Shaping a minibinder against ErpA

Our target is ErpA, an iron-sulfur cluster insertion protein from Alphaproteobacteria. The site we are looking at spans one face of a helix, several neighbouring strands and their loops.

Here is the target sequence: MNDIKITDIAASHILKLLEKESENNAFRIEVKGGGCSGFQYEFSLTNNVEKSDIEFVHNGAKVIIDDMSINYLKGSVVDYTDTLLESSFKIENPNASSSCGCGVSFTI

And here is our starting minibinder, 73 residues long: SAYRILDMREKRDEKGQPYYVLDLVRRRNPNNYVLRQLYFRIEGDRVRVLFEGRVRDFSIEEFFRFMFRLLNN

Predicted starting complex, target first:
Amino acid sequence: MNDIKITDIAASHILKLLEKESENNAFRIEVKGGGCSGFQYEFSLTNNVEKSDIEFVHNGAKVIIDDMSINYLKGSVVDYTDTLLESSFKIENPNASSSCGCGVSFTI
Amino acid sequence: SAYRILDMREKRDEKGQPYYVLDLVRRRNPNNYVLRQLYFRIEGDRVRVLFEGRVRDFSIEEFFRFMFRLLNN
């Protein structure tokens, strides 16, 4: 059910951010909205995990998703692009592919 | 609340021209820091900024003021 995959590159970048922000120990992904234009995601660093949250750990990187957001994110891949051309988190969401094809990105 | 810069990286576009990526955090509450990325490039005396899905074109002075407000307000 909660089939979230976190790439090695995403886990590495999450750990890098958490090292620089030592008050927090986890990376939170939240779906802020959705519709015809695709899903909007919010990323945050947190040390507060609620009982209803779902936790994923990859290479020591802790990813937290609330029980509402998980319904929209199931089957997604959490990736990070750090190439010569781009540096950003990416959510490869199969549920978003059924939208009207005008997705919303948190990158350039 | 104000953003804080966690990291800055220089990248190159397909023409080899530099642009910069900032990892920014802003405290939403004591236990949660919202993460954003800001991209900018300098083209002569102009600065093109991508932040929160919006592209803005600034003079150098306007960019400084924009960043000052972002980091202090």
């Amino acid at each position: 059910m909660n089939d979230i995959k976190i790439t090695d590159i995403a886990a590495s970048h999450i750990l890098k951010l958490l090292e620089k922000e030592s008050e927090n120990n986890a990376f939170r992904i939240e779906v802020k909205g959705g519709g015809c234009s695709g899903f909007q995601y919010e990323f945050s660093l947190t040390n507060n995990v609620e009982k209803s949250d779902i936790e994923f750990v990859h290479n020591g990187a802790k990813v937290i998703i609330d029980d509402m957001s998980i319904n929209y994110l199931k089957g997604s891949v959490v990736d990070y692009t750090d190439t010569l051309l781009e540096s950003s988190f990416k959510i490869e969401n199969p549920n978003a592919s059924s939208s009207c094809g005008c997705g919303v990105s948190f990158t350039i | 609340s104000a953003y804080r810069i966690l990291d800055m990286r220089e990248k190159r576009d397909e023409k080899g021209q530099p642009y910069y990526v900032l990892d920014l955090v802003r405290r939403r509450n004591p236990n949660n820091y919202v993460l954003r990325q800001l991209y900018f490039r300098i083209e002569g005396d102009r600065v093109r900024v991508l932040f929160e899905g919006r592209v803005r074109d600034f003079s150098i002075e306007e960019f400084f003021r924009f960043m000052f407000r972002l980091l202090n307000n």

Every structure and binding effect here is predicted by computer, with nothing measured in the laboratory.

At the outset, the binder's first strand reaches from the target's helix to its loop around L84. The second touches target H13, L17 and S87, and the third pairs with the backbone of target F43 and L45. All substitutions are in the binder, and each mutant is made from and compared with the best design so far, which I call the reference.

We begin with V21H, and predicted affinity increases over the starting design. Valine, on the second strand, simply rests against target S87. Histidine keeps that contact and hydrogen bonds to the serine's side chain and backbone. That plausibly outweighs the bonds that binder R9 and Q37 lose to the same serine. This mutant becomes the reference.

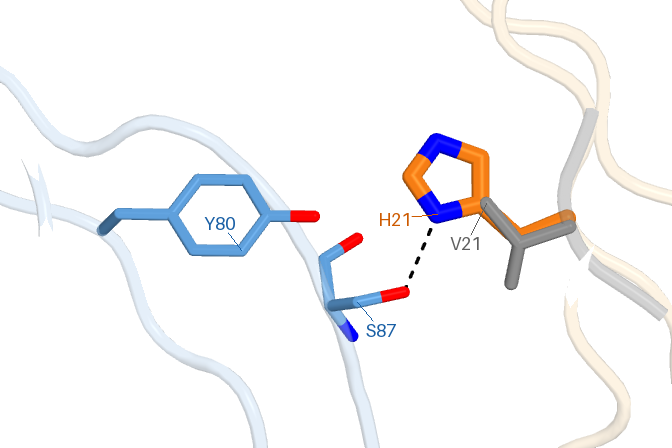
V21H beside target Y80 and S87, with the old side chain gray, the new one orange and target residues blue. Throughout, dashed lines are the polar contacts of just the one model drawn; the text goes by what most predictions agree on, which may be fewer bonds.

The Y19V mutant's modelled grip is far tighter than before. Tyrosine, also on the second strand, touches target L85 and bonds to its backbone; valine instead meets target L84, as binder K11 now does too. A compact nonpolar side chain may let this leucine-bearing loop settle more comfortably. We carry it forward.

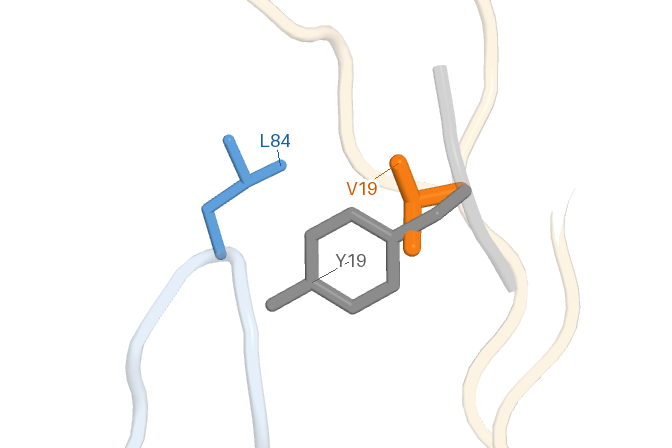
Y19V near target L84, with the old binder laid onto the new pose.

Introducing R4->K/V34->N/L35->H greatly impairs predicted binding. In the reference, binder R4 forms a salt bridge with target E21, binder V34 only grazes the target, and binder L35 sits among target L17, F43 and F89. The mutant cannot be placed reliably. Polar histidine in that greasy patch is a reasonable suspect, but the substitutions cannot be separated.

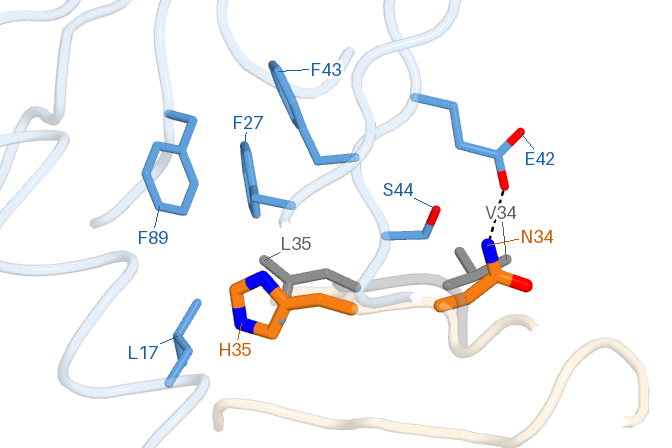
L35->H/V34->N with target L17, F27, E42, F43, S44 and F89.

With R4->E/K11->N/D13->L, all on the first strand, computed affinity falls far below the reference. The salt bridges from binder R4 to target E21 and from binder K11 to target D82 both vanish. The new leucine touches target L84 and L85, but that apparently cannot offset losing positive charges opposite acidic residues.

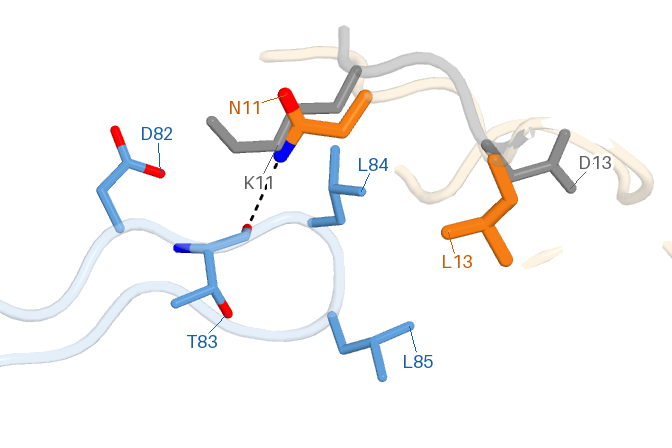
K11->N/D13->L beside target D82, T83, L84 and L85.

The E14->P/V34->I/Y39->G mutant is predicted to hold the target more tightly. On the third strand, the larger isoleucine now packs against target E42, while glycine gives up tyrosine's contacts with target E86 and S87. Binder loop position 14 makes no lasting contact either way. Meanwhile binder H21 trades a hydrogen bond for packing, and binder Q37 gains a bond to the backbone of target F89. No single substitution can take the credit, and all three enter the reference.

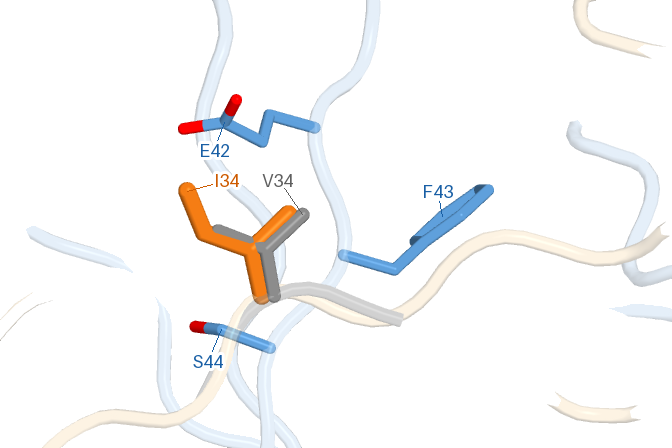
V34->I alongside target E42, F43 and S44.

Putting in L6->Y/R9->L/N31->W severely weakens modelled binding. In the reference, binder L6 lies against target L17, K20 and E21, binder R9 hydrogen bonds to target Y80, and binder N31 meets target T46, N47 and N48. Bulky rings might crowd these places, but without a dependable model of the complex, that remains a guess.

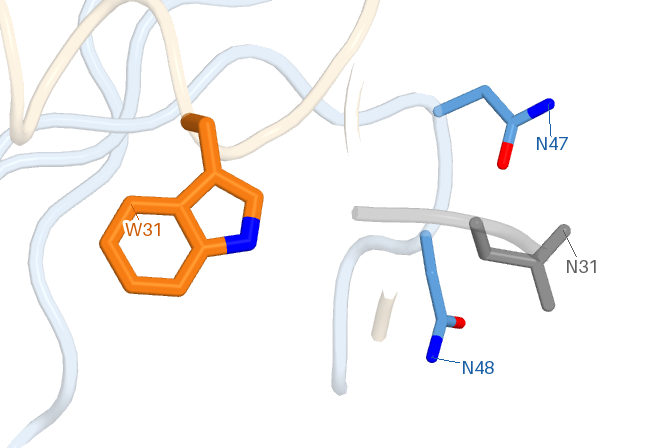
N31->W near target N47 and N48, with the mutant laid onto the earlier design's pose.

Next is L6->D/D23->N/V25->A, and expected affinity drops sharply. Again, no trustworthy placement emerges. Aspartate would put a negative charge where leucine touches target L17 and E21, which seems unfavorable. On the second strand, asparagine could alter binder D23's hydrogen bond to target H13, while binder V25 only brushes target L45. We cannot apportion the blame.

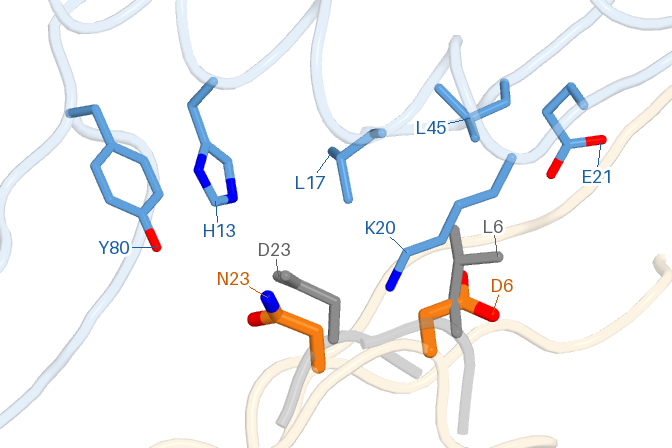
L6->D/D23->N with target H13, L17, K20, E21, L45 and Y80.

The N32->D/I34->H/L50->V mutant's predicted grip is looser. Aspartate preserves the hydrogen bond to target S44, but histidine loses isoleucine's packing against target E42, and the shorter valine on the fourth strand no longer reaches target E86. Binder R36 also loses its salt bridge to target E42. Any of these losses could contribute.

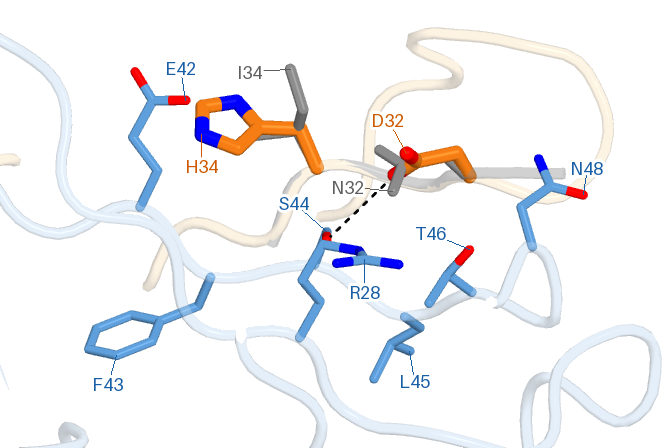
N32->D/I34->H among target R28, E42, F43, S44, L45, T46 and N48.

On its own, N31->S has essentially no effect on computed binding. This loop residue stops packing against target N47 and N48 but retains its backbone hydrogen bonds to target T46 and N47. The backbone seems to do the useful work. The reference keeps asparagine.

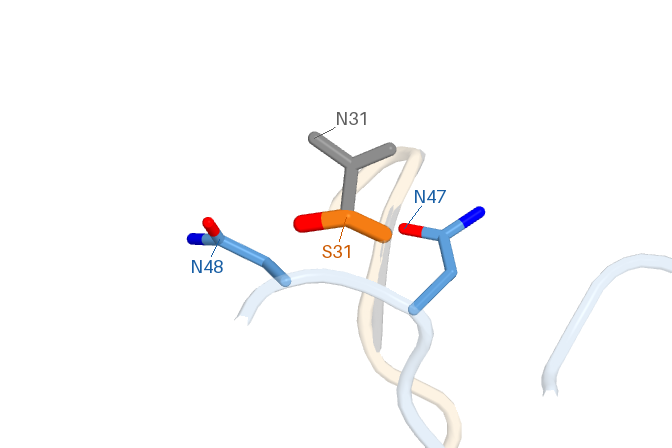
N31->S beside target N47 and N48.

With D7->Q/Y33->I/G53->Y, predicted affinity decreases greatly. Neutral glutamine loses aspartate's salt bridges to target K16 and K20. Isoleucine maintains backbone pairing with target L45 but loses tyrosine's contact with target N24. The new loop tyrosine reaches target C102 and V104, apparently too little to compensate, though we cannot say which substitution costs most.

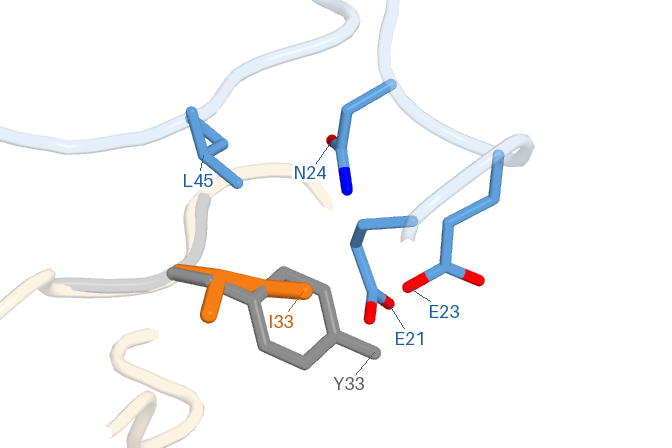
Y33->I with target E21, E23, N24 and L45.

The Q37->H mutant has a looser modelled hold. Glutamine, on the third strand, lies against target S88 and F89 and bonds to the latter's backbone. Histidine shifts both packing and bonding to target S87, and binder H21 and L50 lose contacts with target L85 and E86, respectively. Despite new contacts near the target's C terminus, the rigid ring may fit this spot poorly.

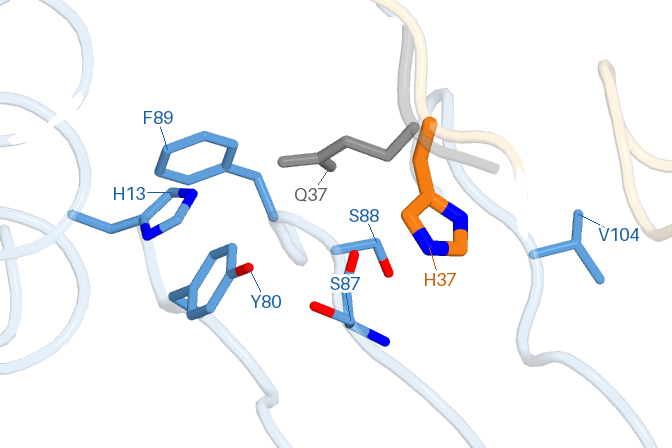
Q37->H among target H13, Y80, S87, S88, F89 and V104.

Introducing N32->T leaves predicted binding about the same. At the start of the third strand, asparagine's hydrogen bond to target S44 gives way to threonine bonding and packing with target T46. It looks like an even trade between small polar residues, and the reference stands.

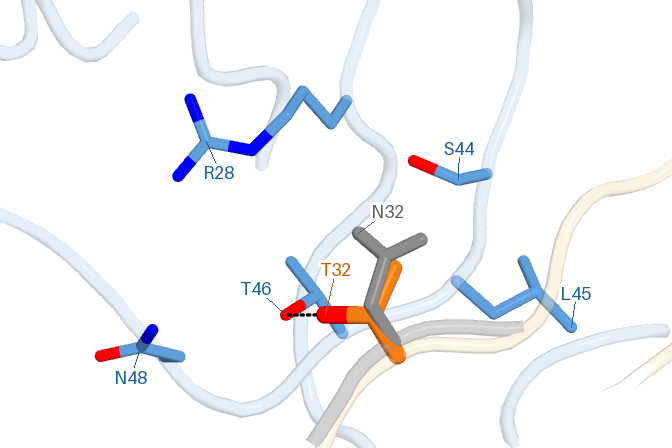
N32->T near target R28, S44, L45, T46 and N48.

With L35->E, computed affinity decreases relative to the reference. Backbone pairing with target F43 survives, as does contact with target L17, but packing against target F43 and F89 disappears. Binder R28 also loses its salt bridge to target E42. This lone substitution suggests that the aromatic patch prefers a nonpolar partner to a carboxylate.

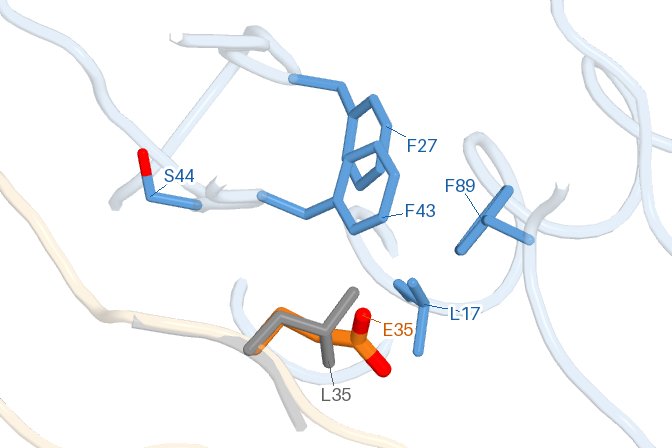
L35->E with target L17, F27, F43, S44 and F89.

The Q37->S mutant's expected grip is about as tight as before. Like histidine, serine gives up target F89 and bonds to the backbone of target S87, but it stays in contact with target S88. So histidine's setback probably reflects its shape or its effect on neighbours more than the missing bond. We keep glutamine.

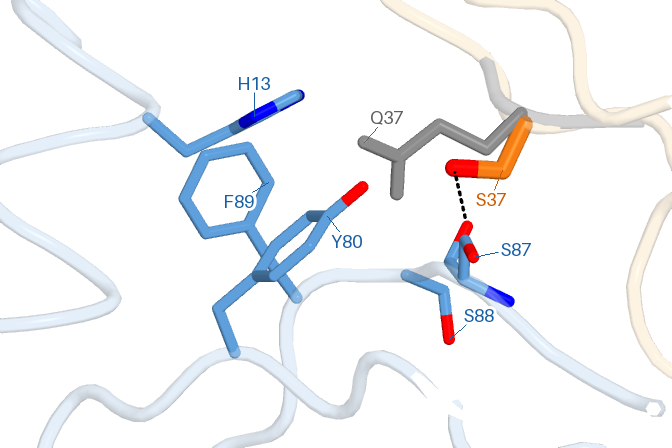
Q37->S beside target H13, Y80, S87, S88 and F89.

Making R12->F has no appreciable effect on modelled binding. Arginine and phenylalanine both merely skim target L84 from the first strand, which may be why such different chemistry matters so little. The reference is unchanged.

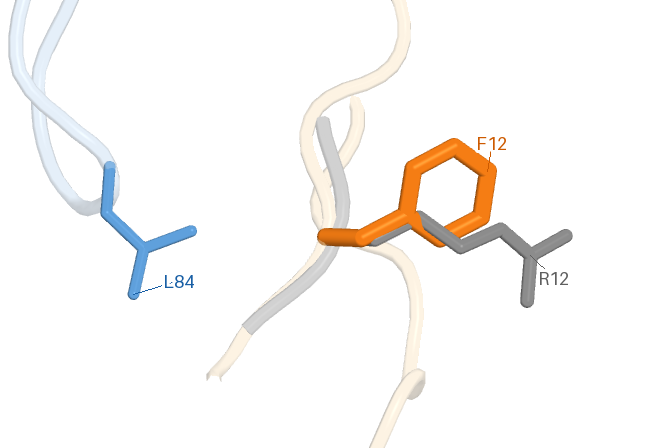
R12->F near target L84.

With N32->T/R36->G/E61->R, predicted affinity roughly matches the reference. Threonine again exchanges target S44 for T46, and binder position 61, on the helix, has no stable target contact before or after. Glycine removes the third strand's salt bridge to target E42, which therefore seems dispensable, at least in this combination. We do not adopt it.

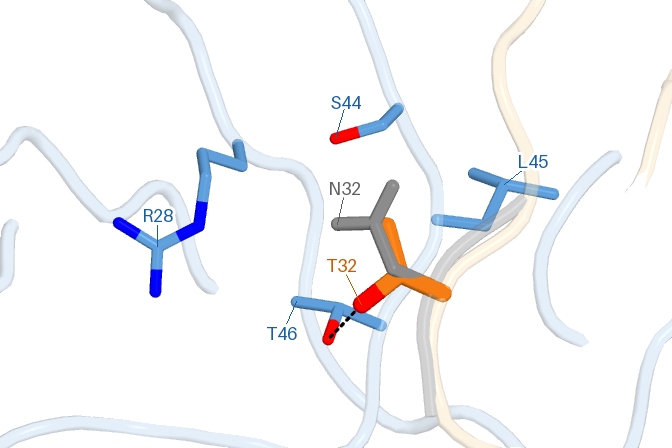
N32->T alongside target R28, S44, L45 and T46.

The best design overall carries E14->P/Y19->V/V21->H/V34->I/Y39->G. It is predicted to bind far better than the starting design, with a confidently modelled interface.

Here is its sequence: SAYRILDMREKRDPKGQPVYHLDLVRRRNPNNYILRQLGFRIEGDRVRVLFEGRVRDFSIEEFFRFMFRLLNN

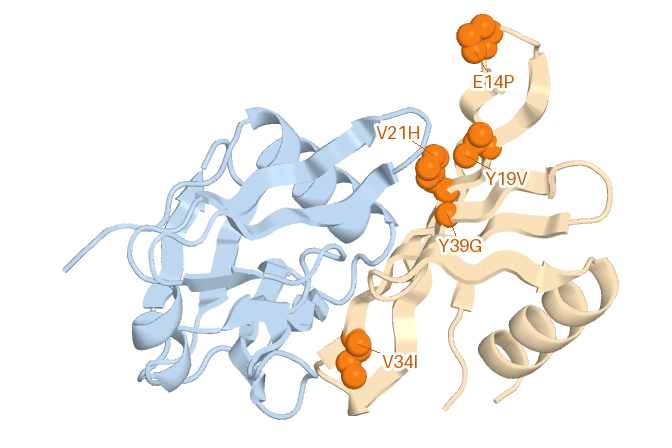
The whole final complex, with the target pale blue, the binder pale orange and side chains that differ from the start as orange spheres.

So what does this target want? Along its stretch from L84 to S87, the predictions favor a compact nonpolar valine at binder position 19 and a histidine, able to pack and hydrogen bond, at 21. They favor a third strand paired with the target's backbone, with nonpolar leucine at binder position 35 facing target L17, F43 and F89, and glutamine or serine at binder position 37. Single substitutions support each of these side chain preferences.

Less certainly, since the evidence comes from combinations, they favor binder L6 and D23 against the target's helix, binder Y33 and I34 along the paired strand, and complementary charges: binder D7 opposite target K16 and K20, and binder K11 opposite target D82. Binder R4 is also safer kept, whereas binder positions 12, 31, 32 and 36 tolerate certain replacements. The predictions argue against a carboxylate at binder position 35, a histidine at 37, and combinations that strip away the salt bridges of the binder's first strand.